# Side-chain replacements in a minibinder against an SRPBCC family protein

The target was an SRPBCC family protein from Halobacteriales: MGPSSGKDTAPIDYDVLDRLGHRLSGSERFESVEYRPDCAPNSVVLSFDLGYFPVEVERASLQIRWDENNDFSFQYTEHWKDGDHWECRWDCHPNTHSAREHFYSPPDVAPPGTDEPYSEDWRDVTVGILGKLDARIMGLWE

The starting design was a 66-residue minibinder: MRKSRREEQQERQRRFLEKFRRVLEENGIYVEIVMDEDGEVSIDGKPFSNKELMAFMMRVFWALER

A model of the two together, with the target as the first chain:
């Protein structure tokens, strides 16, 4: 077995997750922040203040994972009163040197993914994704 | 008793406007926010559609959160 065949996975970056939770708990977008699972957290989950949404949306959340090698996942999910849901995910895998956007629009159909370069700075990535989410939420209003 | 979509939307919006007012007040900004019986909103006498209101509040929240 070659010494260079190491895996691209890395442990969870708990310092980044903690900073994300702190930063985002100050955002008026969210009503709560949780670390999941309780006893060995590997992600932070933000629940949106539903005042941002039309009444048809009964829950919306953003789940974030960030690894020490700067692999990350941001998954946004909406649950609609009629049972529909809408999901969008941004993943970065260091071995590809790019990030992908994954959209799961209603009904639960996955649109084509696109590769986009992302900053390795979690602050810059977060600002960019929040901007995309704000645009999505604004698009729900008439 | 069932709530109509309109009544539920007004309740959610009223709570969100109360939050908006509190955030502004914490930053030294005082405005008069009125929601009438039909659910129509004005801020310091200026009327807002639902979309205009949300866009305005999101922009203000962004500016104040830093």

The site on the target combined a polar loop (Ser27, Glu28, Arg29), a loop running from Asp49 to Val57 with Lys81 nearby, and a helical face bearing Asp134, Met138 and Trp141. The binder's first helix lay along the loops, while its second covered Tyr52 and the helical face and reached the polar loop.

All structures, and all verdicts on whether binding rose, fell or held, were computed rather than measured. Each candidate was built on and compared with the current lead, initially the starting design.

## E8N and K19P

Together, E8N and K19P in the binding region were predicted to strongly disfavor binding. Binder Lys19 had formed salt bridges with target Glu28 and Asp49 and a hydrogen bond to the Glu28 backbone. Proline kept none of these and may also have strained the helix. Asn8 still touched target Val55 but lost the salt bridge to Lys81.

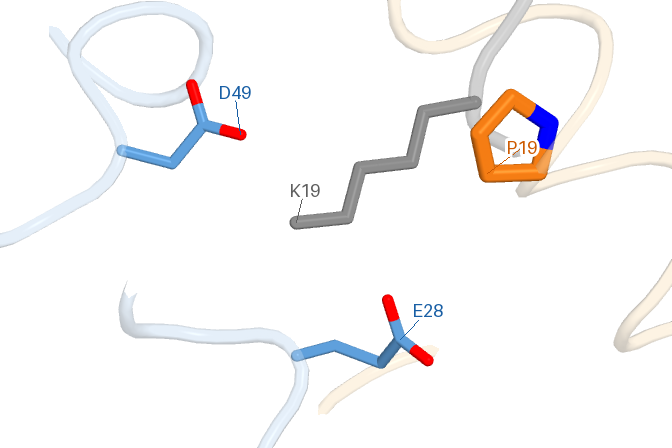
K19P is shown with the old side chain gray, the new one orange, and target Glu28 and Asp49 blue. Here and below, any dashes link polar atoms that lie close in one sampled model; a bond that most other predictions lack is treated as absent in the text.

## E8Q and F16M

Scoring placed E8Q with F16M about level with the current lead in predicted binding, so neither was kept. Binder Gln8 traded the salt bridge with target Lys81 for a hydrogen bond. Met16 lost target Asp49 but still rested against Gly51 and Tyr52, so both replacements seemed to preserve much of the original roles.

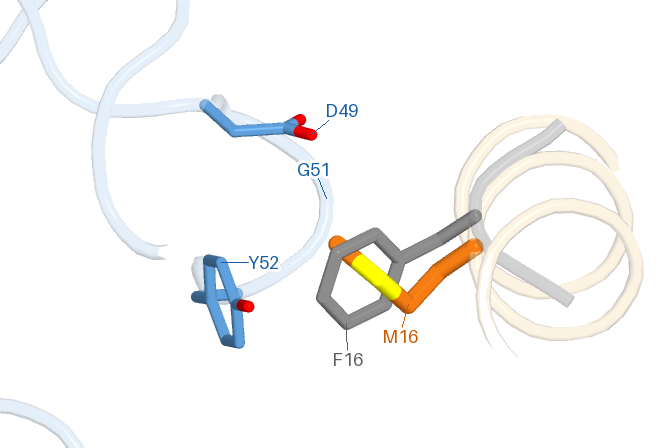
F16M is shown with target Asp49, Gly51 and Tyr52.

## K19E and M54A

K19E with M54A amounted to a large downgrade in predicted binding. The binder could not be placed reliably, leaving only the old contacts to interpret. Glu19 would have brought negative charge toward target Glu28 and Asp49, while Ala54 removed most of a side chain that had lain against target Tyr52, Met138 and Trp141.

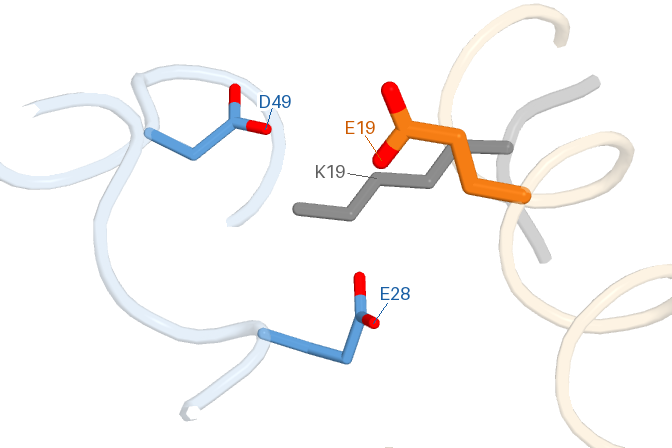
K19E is shown with target Glu28 and Asp49.

## F16L and R66Q

Our model estimated that F16L with R66Q boosted binding, and this candidate became the current lead. Binder Leu16 touched target Gly51 and Tyr52 but not Asp49, just as methionine had. Position 66 made no lasting contact before or after. The contacts therefore did not explain the gain, and neither replacement could be credited alone.

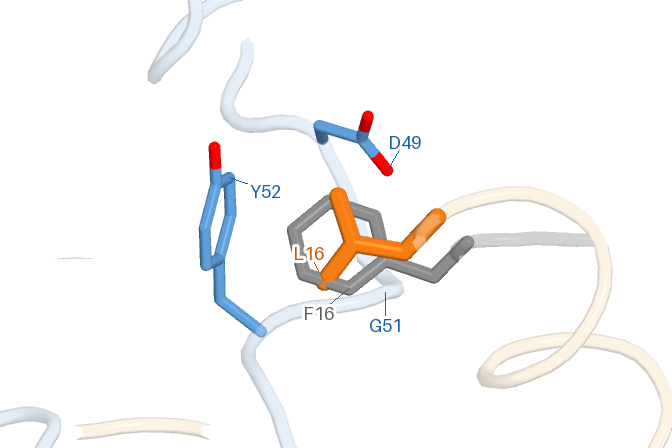
F16L is shown with target Asp49, Gly51 and Tyr52.

## A55M and E65I

Within the binder's second helix, A55M and E65I were predicted to disfavor binding. Glu65 had made hydrogen bonds to target Ser27 and the Glu28 backbone, plus a salt bridge with Arg29. Nonpolar isoleucine lost them all, the likelier cause of the decline. Met55, though larger than alanine, still reached only target Met138.

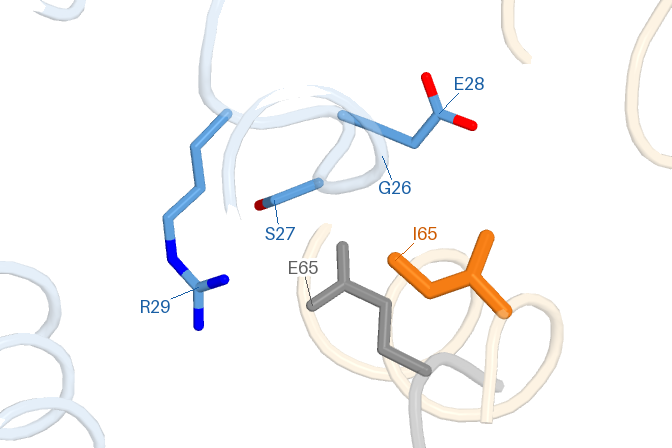
E65I is shown with target Ser27, Glu28 and Arg29.

## Q9M, V23A and E65D

Scoring put Q9M, V23A and E65D far below the current lead in predicted binding. Binder Met9 lost glutamine's hydrogen bond to the target Val55 backbone and its contact with Pro54 and Trp141. Ala23 only grazed target Glu28. Asp65 kept the salt bridge to target Arg29 but not the neighboring hydrogen bonds, suggesting that reach mattered as well as charge.

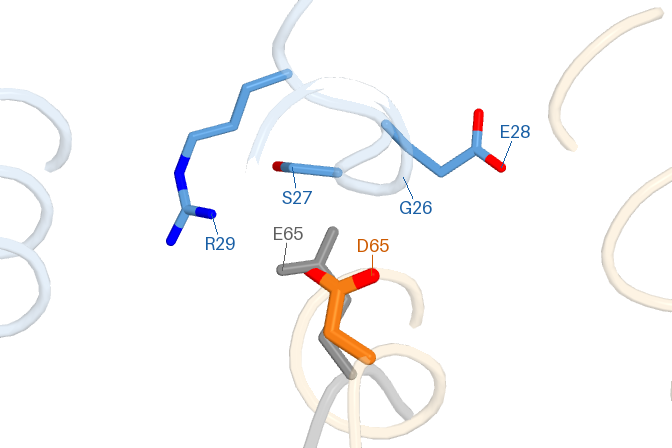
E65D is shown with target Ser27, Glu28 and Arg29.

## R5K, K51E and M58E

R5K, K51E and M58E added up to a steep downgrade in modelled binding. Binder Met58 had nestled among target Tyr52, Asp134, Ile137 and Met138. Glutamate retained only Asp134, whose like charge probably repelled it. Glu51 lost target Met138 and Trp141, and Lys5 lost the salt bridge to target Glu56.

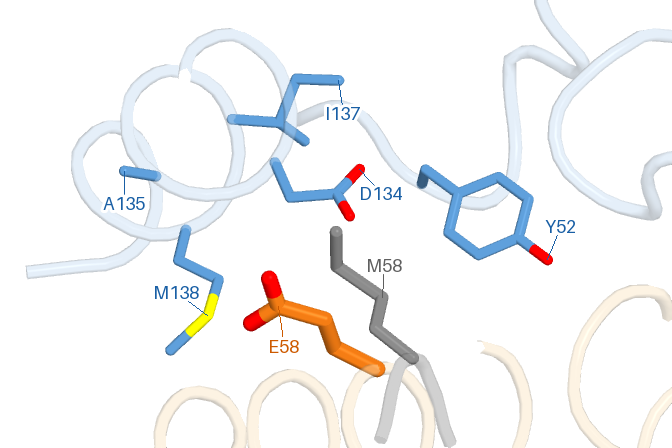
M58E is shown with target Tyr52, Asp134, Ile137 and Met138.

## R5Y and K19H

Our model estimated that R5Y with K19H diminished binding. Binder Tyr5 leaned on target Val55 and Lys81 but gave up Glu56. His19 formed a hydrogen bond with target Glu28, yet the salt bridges to Glu28 and Asp49 disappeared. Being mostly uncharged, histidine was probably a poor substitute for lysine between these acids.

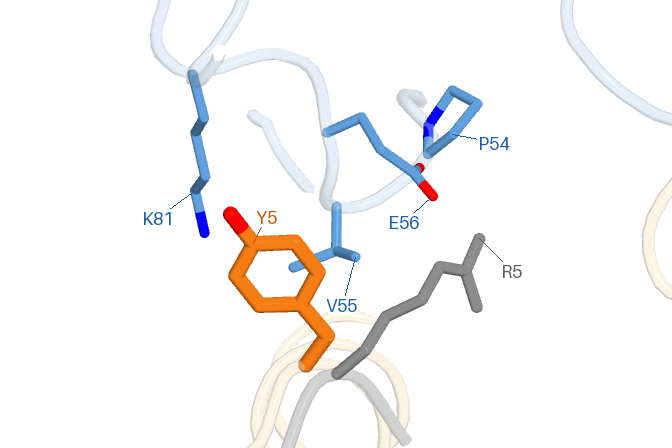
R5Y is shown with target Val55, Glu56 and Lys81.

## E8D and R12K

E8D and R12K, both in the binder's first helix, were predicted to disfavor binding. Arg12 had formed hydrogen bonds with the backbone of target Leu50, Phe53, Pro54 and Val57. Lysine, lacking arginine's broad guanidinium group, held only Leu50 and Phe53. The shorter Asp8 lost its salt bridge to target Lys81, so conserving charge did not conserve contacts.

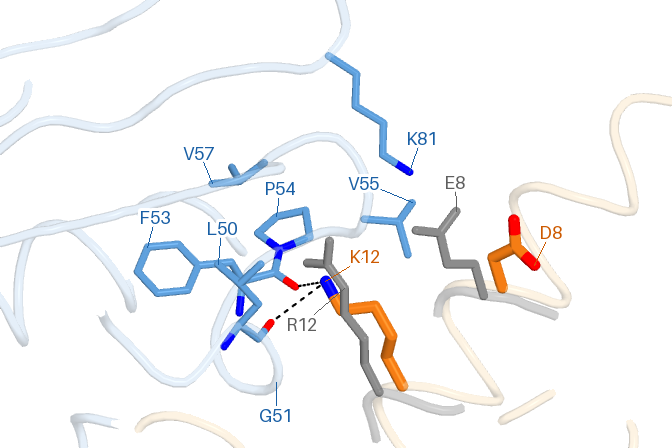
R12K and E8D are shown with target Leu50, Phe53, Pro54, Val55, Val57 and Lys81.

## K51L and M58L

Scoring placed K51L with M58L above the current lead in predicted binding, and both were carried forward. Binder Leu51 kept lysine's contacts with target Met138, Trp141 and Glu142. Leu58 held target Tyr52 and Asp134 while releasing Ile137 and Met138, and binder Trp62 gained a hydrogen bond to Asp134. Leucine may have suited this partly nonpolar face, although the replacements were not tested separately.

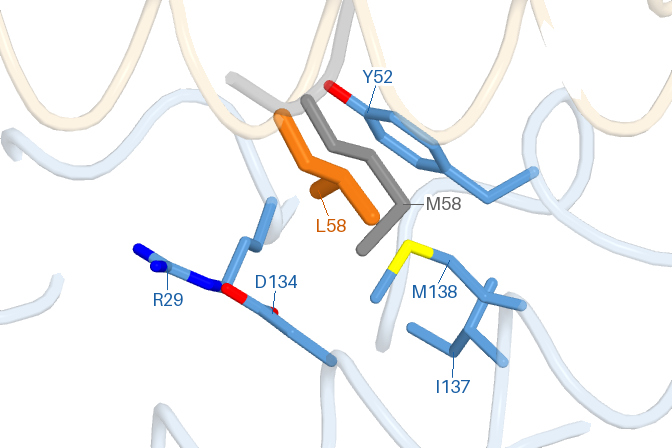
M58L is shown with target Tyr52, Asp134, Ile137 and Met138.

## R5K and R12Q

R5K with R12Q was a large downgrade to computed binding. Binder Lys5 lost the salt bridge to target Glu56. Gln12 bonded to the backbone of target Leu50 and Phe53 but, like lysine earlier, missed Pro54 and Val57, again suggesting that this loop suited arginine. Binder Trp62 also lost its new hydrogen bond.

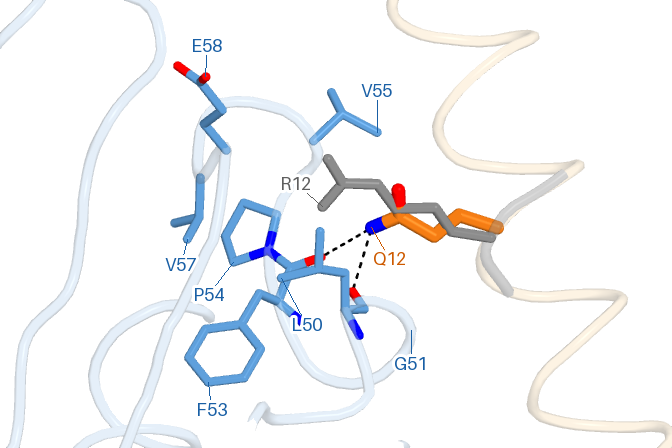
R12Q is shown with target Leu50, Phe53, Pro54 and Val57.

## R5P and Q13T

Our model estimated that R5P with Q13T left binding about unchanged, and the current lead stayed. Binder Pro5 lost the salt bridge to target Glu56, and Thr13 gave up only glancing contacts with target Gly51 and Trp141. That bridge thus looked dispensable, which pointed toward the accompanying replacements in earlier setbacks involving Arg5.

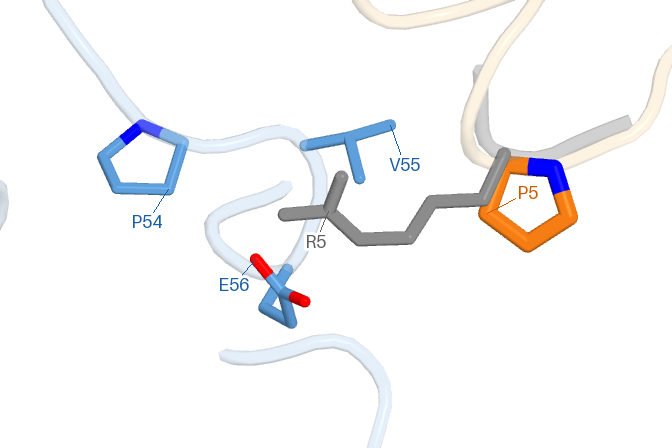
R5P is shown with target Pro54, Val55 and Glu56.

## R2P, N50P and M57I

Together, R2P, N50P and M57I were predicted to favor binding, giving a new current lead. Binder Pro2 made no lasting contact, Pro50 met target Trp141 as asparagine had, and Ile57 just brushed target Tyr52. Binder Trp62 even lost its hydrogen bond to target Asp134. The contacts did not explain the gain, though the prolines may have stiffened the binder.

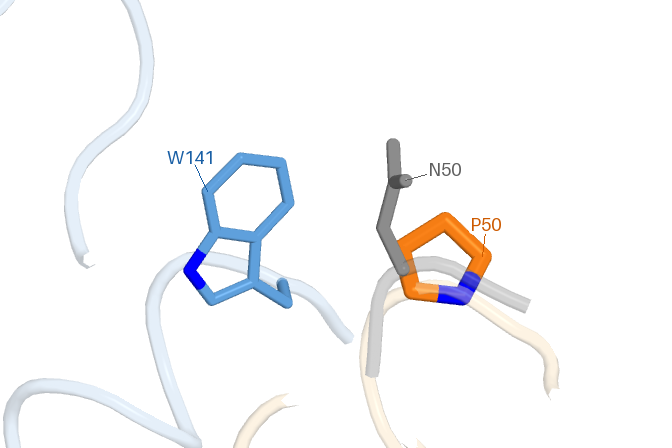
N50P is shown with target Trp141.

## V23F, E25R and W62F

Scoring put V23F, E25R and W62F below the current lead in predicted binding. Binder Trp62 had spanned target Arg29, Val127 and Leu130, whereas the smaller phenylalanine reached only Val127. Phe23 touched target Glu28 as valine had, and position 25 stayed out of the interface.

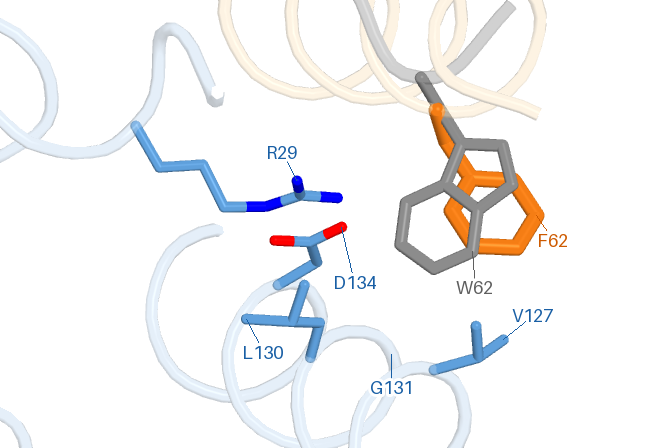
W62F is shown with target Arg29, Val127 and Leu130.

## E26R, V34I and L51H

E26R, V34I and L51H were roughly neutral for predicted binding and were not kept. Binder Arg26 gained a salt bridge with target Glu28, His51 kept leucine's contacts and added a hydrogen bond to target Glu142, and Ile34 lay outside the interface. The new polar bonds may only have repaid the cost of displacing water.

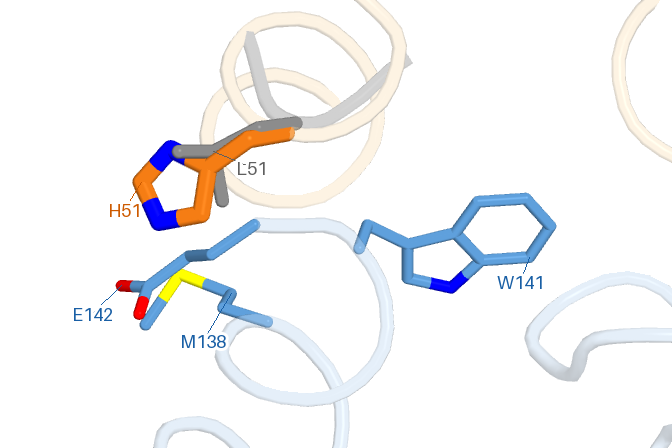
L51H is shown with target Met138, Trp141 and Glu142.

## V23F and W62F

Our model estimated that V23F with W62F diminished binding, so the earlier decline had not required E25R. Binder Phe62 again lost target Arg29 and Leu130, while Phe23 stayed on target Glu28. The smaller ring at position 62 was the likelier cause, though a cost from V23F could not be excluded.

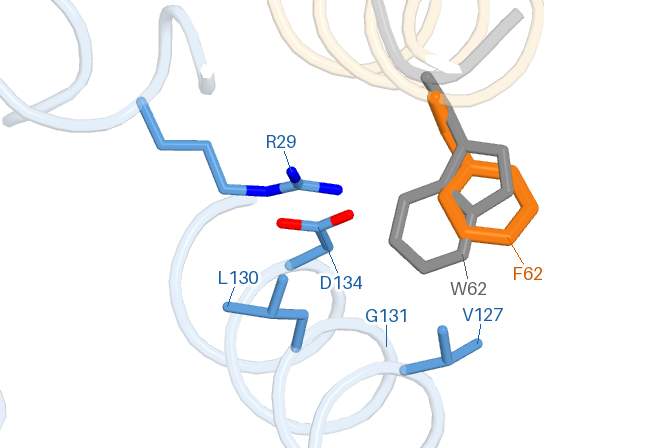
W62F is shown with target Arg29, Val127 and Leu130.

## R2P, F16L, N50P, K51L, M57I, M58L and R66Q combined

The best design carried these replacements. Its predicted binding was far better than that of the starting design, and its interface was modelled with confidence.

Its sequence was: MPKSRREEQQERQRRLLEKFRRVLEENGIYVEIVMDEDGEVSIDGKPFSPLELMAFILRVFWALEQ

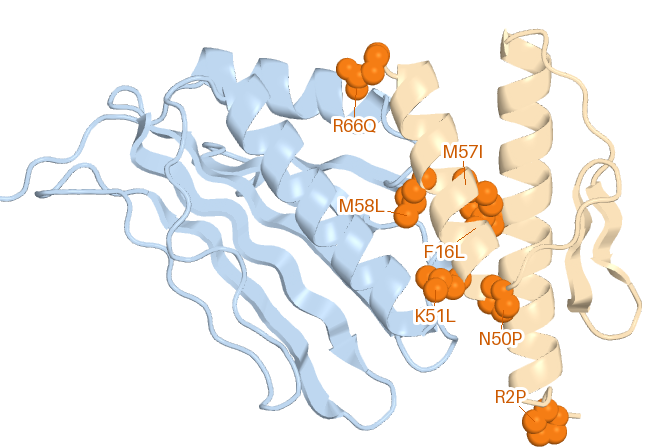
The final complex is shown with the target pale blue, the binder pale orange, and side chains that differ from the start as orange spheres.

## What the target wanted from a binder

Because replacements came in groups, preferences at single positions remained inferences. Against the target's loops, the predictions favored long polar side chains on the binder: Arg12 and Gln9 for the backbone between Leu50 and Val57, Lys19 between Glu28 and Asp49, and Glu65 beside Ser27 and Arg29.

Elsewhere they favored nonpolar packing, with binder Leu16, Met54, Leu58 and Phe61 around target Tyr52, Pro50 and Leu51 on target Trp141, and the broad ring of Trp62 across target Arg29, Val127 and Leu130. Binder position 5 tolerated proline, position 8 glutamine and position 51 histidine.

The predictions argued against replacing binder Arg12, removing the positive charge at position 19, shortening Glu65 or making it nonpolar, shrinking Trp62, and placing acidic side chains next to the target's own acids.